# Designing a minibinder for a Fervidibacillus SCP2 protein

The target is an SCP2 sterol-binding domain-containing protein from Fervidibacillus.

Target sequence: MNLENMSMKDLWITISKTLNDNPKPFSDLKGVYQFELQGKEQTEIYQLSFENGVAKWSEGVERRADVVLEMKESDFPSFLTGKLKGMTAYMTGKLKIKGNISLAMKLESLLKQYSL

Starting binder sequence: LELIRKRALSLMEIMMGVYEQHDKNPTEETYRAFKRASKELKAILRIMKRYVKENFDPESEDYKETILFLDNALQFADTIEEEVEEERRANQ

This is the structural model for those sequences.
Amino acid sequence: MNLENMSMKDLWITISKTLNDNPKPFSDLKGVYQFELQGKEQTEIYQLSFENGVAKWSEGVERRADVVLEMKESDFPSFLTGKLKGMTAYMTGKLKIKGNISLAMKLESLLKQYSL
Amino acid sequence: LELIRKRALSLMEIMMGVYEQHDKNPTEETYRAFKRASKELKAILRIMKRYVKENFDPESEDYKETILFLDNALQFADTIEEEVEEERRANQ
């Protein structure tokens, strides 16, 4: 609900702060996630990386992605909160995953440990 | 057809649970459990797909959504199996 009303930039800042305030669930995670969020007129690209207990985000392609997640921009807040289950989204075609599937599942699992 | 999609989702969640056990603890025992579960679940998904194709109208939207759902489940299972095999080969 709160995430759905945020600008995309504010949403990413909020996610980054939430993750870094409690790095334990991802302390051993290393990987680069690329999100391709399909808007009405264009697709926005963001990256989220985990390394050494720090989560960082960027707009555009900054690093080589280990996994690419494609979904509608309007579905992204629901994906983050867990209202849109990743497996359901994949099976209905709302989510496309390219690359390291294990990392994609680890992301969904770790997000459940946060209050988004 | 909604019930078929719900069952397929449940089967995939079972497969993912067994996959995660192997990912966290990669032993011969957890590998064999994953391989057995994946094989059995894909077989069930294929039977479900055949049942849908034999008993429902291919022009309906519900049919199309259900076939897509089952195909995506099978593709996901294949991708995960390949990832497990690649990791296993890399650790030899």

All structures and binding effects described here are computed predictions, and none has been measured.

(1) Is the predicted binding of the p.Asn72Ile variant stronger or weaker than that of the starting binder? Far weaker. Asn72, on the binder's third helix, rests against target Tyr90 and Met91 and hydrogen-bonds to the backbone of both. With isoleucine, no reliable bound arrangement emerges. Its branched hydrocarbon side chain cannot form those hydrogen bonds, which probably explains part of the loss. The starting binder remains the working design.

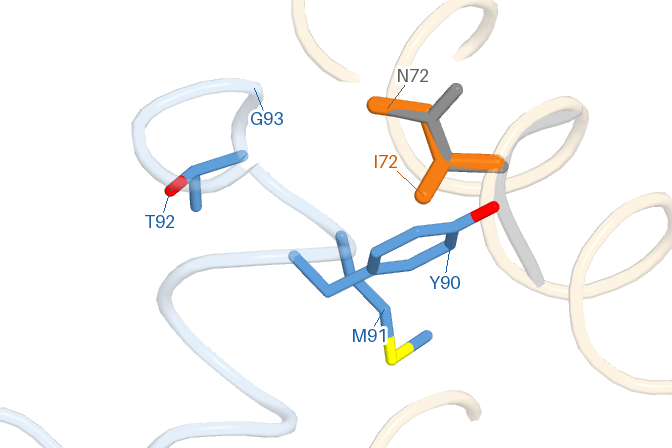
The p.Asn72Ile variant is overlaid on the earlier design's pose near target Tyr90 and Met91, with the old side chain gray, the new one orange and target residues blue. Each close-up shows one of several predicted models, with close polar atoms joined by dashes; the description keeps to bonds found in a majority of the models.

(2) After p.Ile80Glu, how well is the binder expected to bind? Much less well than before. Ile80, also on the third helix, makes a nonpolar contact with target Ile101, whereas the glutamate variant cannot be placed on the target with confidence. A charged group is costly to remove from water, and a hydrophobic neighbour probably offers little in return. Ile80 stays.

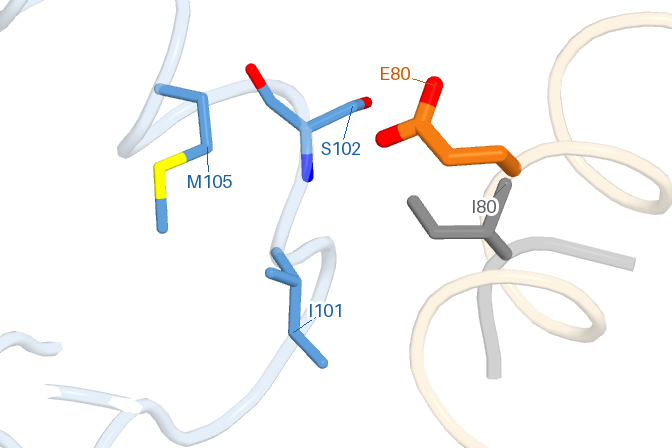
The p.Ile80Glu mutation is shown with target Ile101, Ser102 and Met105.

(3) What verdict would you give p.Asn72Val for binding the target? Unfavourable; predicted binding drops sharply. Valine is smaller than isoleucine, yet it too leaves the complex without a dependable model. Both branch close to the backbone and lack the amide through which binder Asn72 bonds to target Tyr90 and Met91, so reducing bulk seems not to address the problem. Asn72 stays.

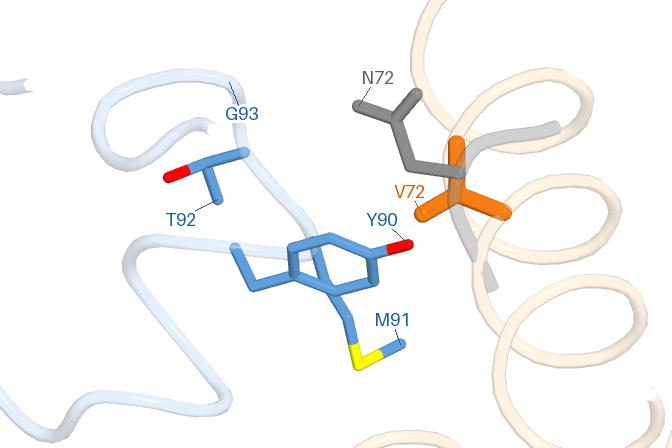
The p.Asn72Val mutation is shown with target Tyr90, Met91, Thr92 and Gly93.

(4) How does p.Glu83Phe change predicted affinity? It lowers it. Glu83, on the binder's third helix, hydrogen-bonds to the backbone of target Ser102. Phenylalanine instead lies against the target's loop residues Gly99 and Asn100, and binder Ile80 loses contact with target Ile101. Laying a ring on this loop appears to be a poor exchange for a polar anchor, and the mutation is dropped.

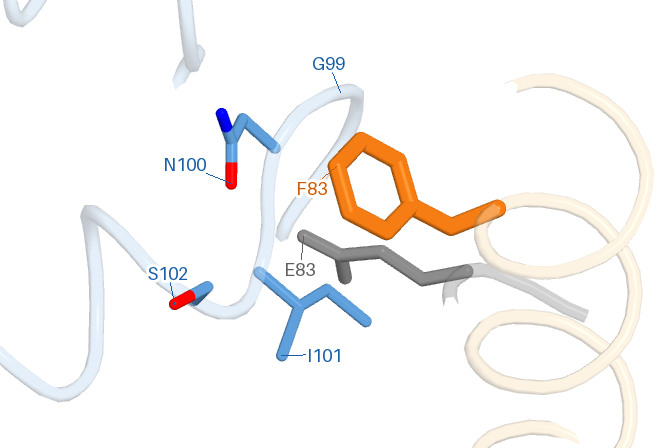
The p.Glu83Phe mutation is shown with target Gly99, Asn100, Ile101 and Ser102.

(5) Would you expect the p.Phe69Trp variant to keep, gain or lose binding? It is predicted to lose some. At this third-helix position, either ring touches target Met91 and Thr92, and the variant adds a contact between binder Tyr19 and target Ser102. The contacts therefore do not explain the decline, though the larger ring may fit less comfortably. Phe69 stays.

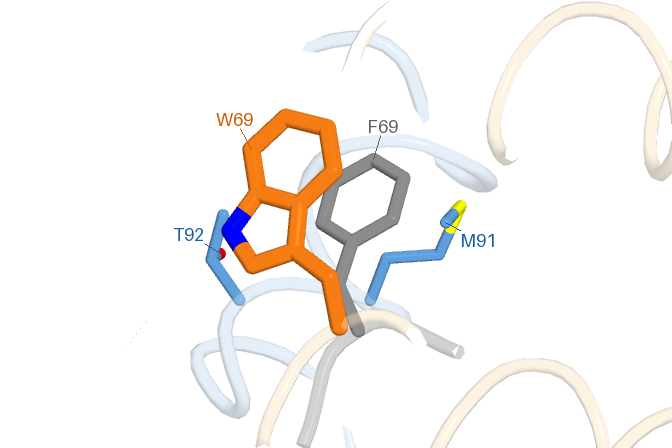
The p.Phe69Trp mutation is shown with target Met91 and Thr92.

(6) Does p.Ile80Arg reduce predicted binding? Yes, severely. Where binder Ile80 sits against target Ile101, arginine yields no trustworthy bound structure. Both signs of charge now fare badly here, which suggests that the position needs a nonpolar side chain, either to meet the target or to support the binder's own helical packing. The working design is unchanged.

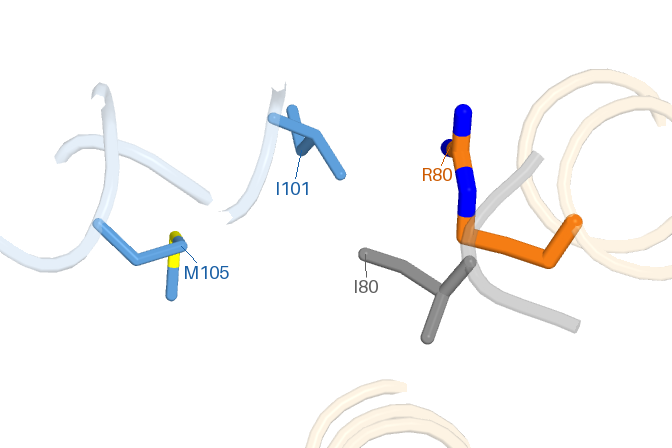
The p.Ile80Arg mutation is shown with target Ile101 and Met105.

(7) Which word fits the modelled binding of p.Ala73Lys, stronger or weaker? Weaker, by a wide margin. The methyl group of Ala73, on the binder's third helix, meets target Met91. With lysine, the binder's placement becomes uncertain. A long, charged side chain is probably hard to accommodate so close to a hydrophobic methionine. Ala73 is retained.

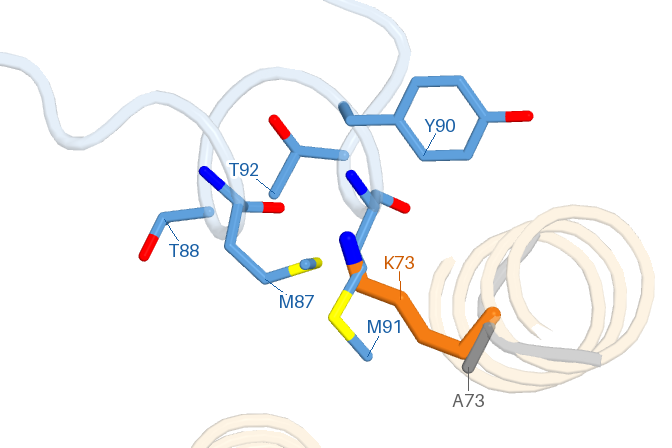
The p.Ala73Lys variant is overlaid on the earlier design's pose near target Met87, Tyr90 and Met91.

(8) After p.Ala8Phe, how well is the binder predicted to bind? About as well as before. Ala8, on the binder's first helix, only grazes target Met91, and phenylalanine finds no consistent partner on the target. Elsewhere, binder Phe76 gains contact with target Met91 while binder Phe69 loses target Thr92. Position 8 seems too peripheral for added bulk to help, and the mutation is not carried forward.

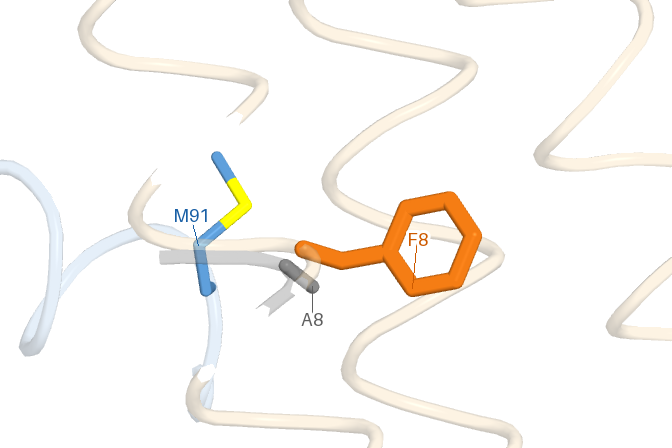
The p.Ala8Phe mutation is shown with target Met91.

(9) What verdict does p.Met12Leu deserve? Favourable; predicted binding goes up. Leucine preserves this first-helix position's contacts with target Met87 and Met91. In addition, binder Phe76 reaches target Met91, and binder Glu83 gains a contact with target Asn100 and a further hydrogen bond to target Ser102. Leucine is hydrophobic like methionine but less flexible, so it may seat the helices more firmly. This variant becomes the working design.

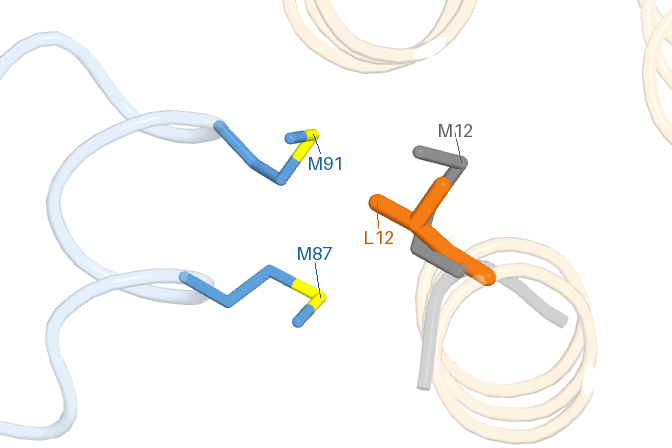
The p.Met12Leu mutation is shown with target Met87 and Met91.

(10) How does p.Thr79Arg change computed affinity? It raises it. Thr79, on the binder's third helix, touches only target Ile101. Arginine keeps that contact and hydrogen-bonds to target Tyr90 and to the backbone of target Ile97 and Gly99. Binder Gln75 also gains a hydrogen bond to target Tyr90, and binder Glu13 meets target Met87, although binder Ile80 parts from target Ile101. Arginine probably suits this spot because its stem can lie along a nonpolar surface while its tip reaches backbone oxygens. The mutation joins p.Met12Leu in the working design.

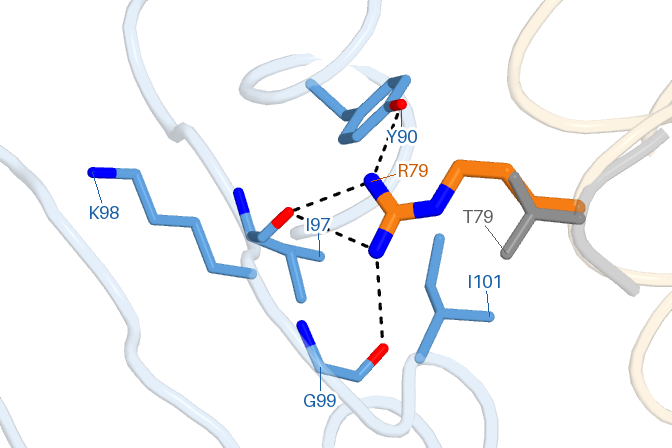
The p.Thr79Arg mutation is shown with target Tyr90, Ile97, Gly99 and Ile101.

(11) Is the p.Gln75Glu variant expected to keep, gain or lose binding? It is expected to keep it, at about the same level. Glutamine and glutamate both hydrogen-bond from the third helix to target Tyr90, plausibly because either offers an oxygen to the tyrosine hydroxyl. Target Met91 meanwhile gains contact with binder Leu9 and loses it with binder Phe76. The added charge brings no evident benefit, and Gln75 stays.

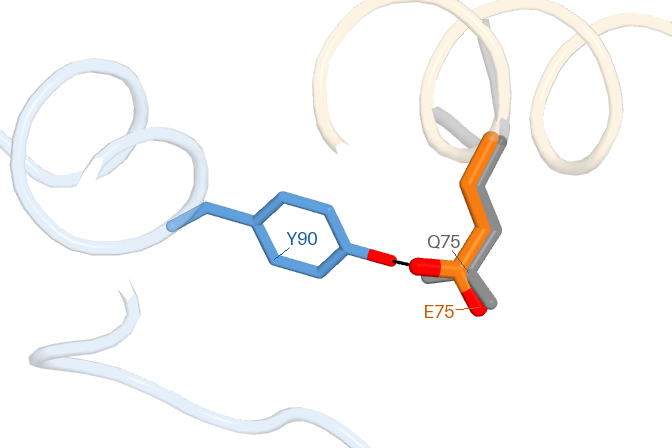
The p.Gln75Glu mutation is shown with target Tyr90.

(12) Does p.Asn72Gln reduce modelled binding? Yes, it does. Glutamine still touches target Tyr90 and Met91, but hydrogen-bonds only to the backbone of Tyr90. Binder Phe76 also loses target Met87 and Met91. A new salt bridge from binder Asp23 to target Lys106 does not compensate, nor do contacts from binder Ile80 to target Ile101 and Ser102. The extra methylene probably pushes the amide out of position, so the working design keeps Asn72.

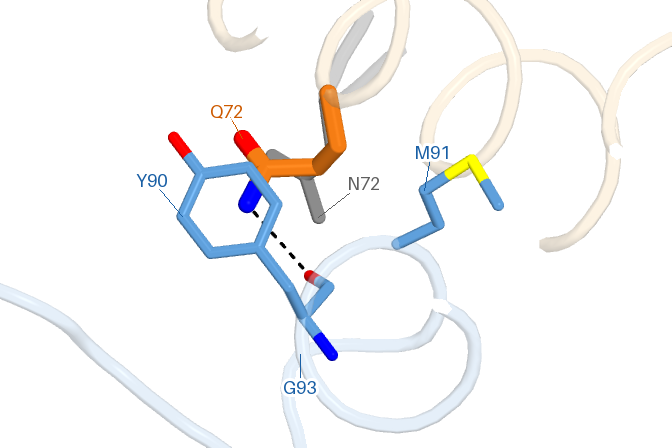
The p.Asn72Gln mutation is shown with target Tyr90, Met91 and Gly93.

(13) Pick the word for the predicted binding of p.Met16Trp: stronger or weaker? Stronger. In the working design, Met16 on the first helix only brushes target Met87, whereas tryptophan spreads across target Met87, Ser102 and Met105. Binder Leu9, Tyr19 and Ile80 gain contacts with target Met91, Ser102 and Ile101, respectively, while binder Glu13 loses target Met87 and binder Phe76 loses target Met91. The broad indole ring probably covers a largely nonpolar surface that methionine leaves open. The working design now carries Trp16 alongside Leu12 and Arg79.

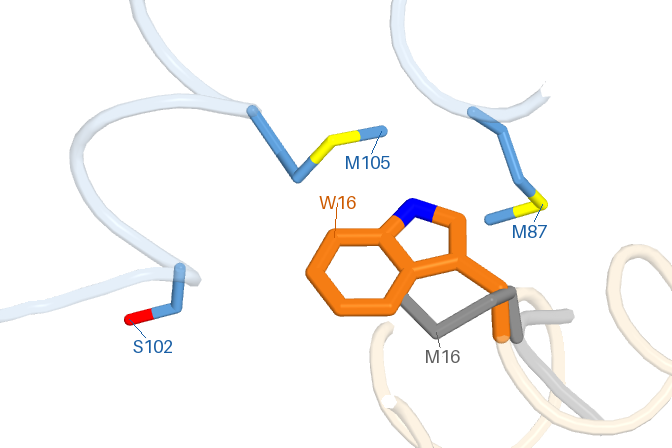
The p.Met16Trp mutation is shown with target Met87, Ser102 and Met105.

(14) After p.Asn72Ala, how well is this binder expected to bind? Less well than before. Alanine still touches target Met91, but gives up the contact with target Tyr90 and the hydrogen bonds to both residues' backbone. Since alanine is unlikely to crowd anything, the result points to the value of asparagine's own interactions, consistent with the isoleucine, valine and glutamine variants. Asn72 is retained.

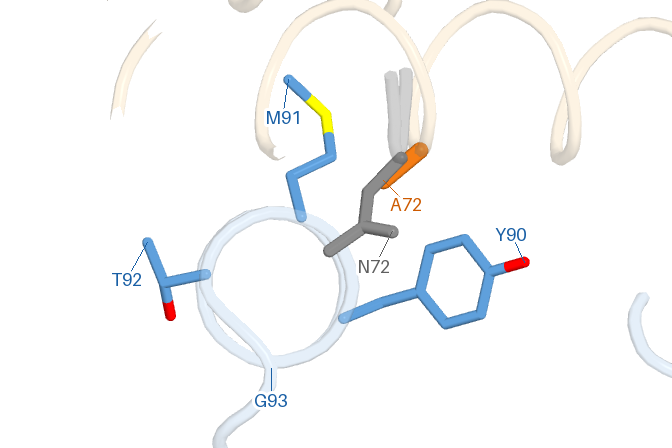
The p.Asn72Ala mutation is shown with target Tyr90, Met91, Thr92 and Gly93.

(15) What is your verdict on p.Ala73Trp? Unfavourable; computed binding goes down. Tryptophan, like alanine, contacts only target Met91. Around it, binder Leu9 loses that methionine, and binder Phe76 trades target Met87 for Met91. The large ring seems to disturb its neighbours without reaching a new partner. Together with the lysine variant, this suggests that position 73 has little spare room, and Ala73 stays.

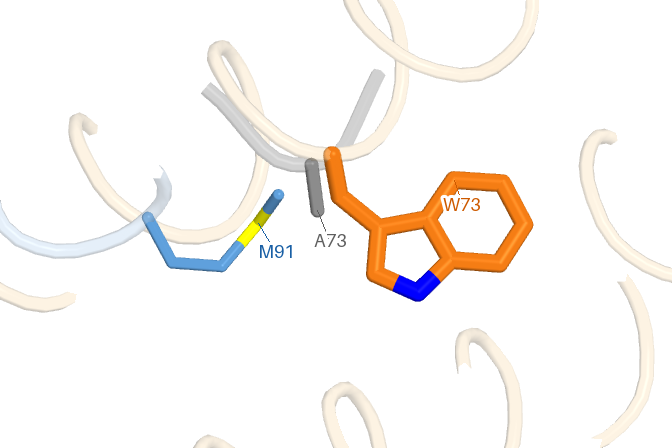
The p.Ala73Trp mutation is shown with target Met91.

(16) How does p.Phe69Ala change predicted affinity? It leaves it roughly unchanged. Alanine keeps the contact with target Met91 and gives up the one with target Thr92. The ring of binder Phe69 thus appears to contribute little: this position tolerates a smaller residue, although the larger tryptophan fares worse in its earlier comparison. The mutation is not adopted.

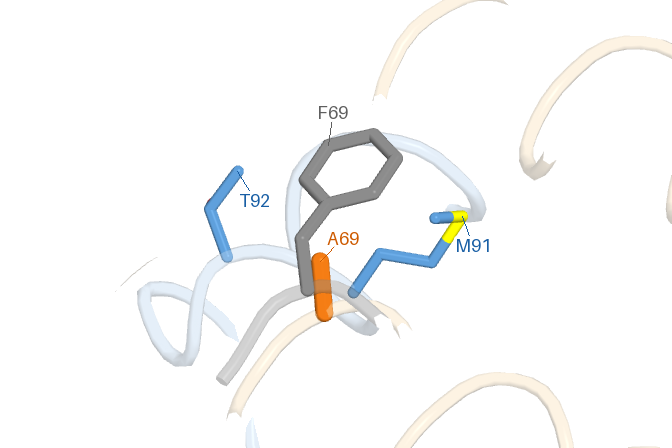
The p.Phe69Ala mutation is shown with target Met91 and Thr92.

The best design overall combines p.Met12Leu, p.Met16Trp and p.Thr79Arg. Its interface is modelled with confidence, and it is predicted to bind far better than the starting binder.

Final binder sequence: LELIRKRALSLLEIMWGVYEQHDKNPTEETYRAFKRASKELKAILRIMKRYVKENFDPESEDYKETILFLDNALQFADRIEEEVEEERRANQ

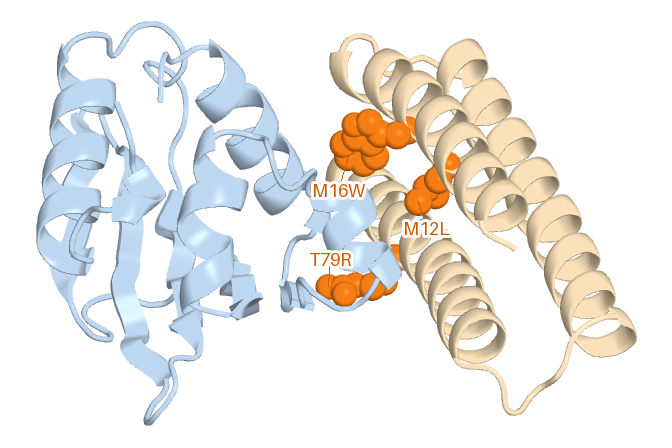
The whole final complex is shown with the target pale blue, the binder pale orange and the side chains of binder Leu12, Trp16 and Arg79 as orange spheres.

The predictions favour a binder that covers the target's hydrophobic patch of Met87, Tyr90, Met91, Ile101 and Met105 with two helices. On the binder's first helix, this means leucines at positions 9 and 12 and a broad aromatic ring at 16, with Tyr19 beside target Ser102. On the third, it means a small residue at 73, a nonpolar one at 80, and Phe76 lying across the patch. The roles of binder Leu9, Tyr19 and Phe76 are inferred from contacts alone.

Around that patch, the predictions favour polar side chains that reach the target's backbone: binder Asn72 for target Tyr90 and Met91, binder Arg79 for target Ile97 and Gly99, and binder Glu83 for target Ile101 and Ser102. Length seems to matter as well as chemistry, since even glutamine falls short of asparagine at 72. There is more freedom at binder position 75, which accepts glutamine or glutamate, and at 8 and 69, which accept alanine or phenylalanine. The changes to avoid, by these predictions, are replacing Asn72, placing a charge at 80, putting a long or bulky residue at 73, enlarging 69 to tryptophan, and trading the hydrogen bonding of Glu83 for a nonpolar ring.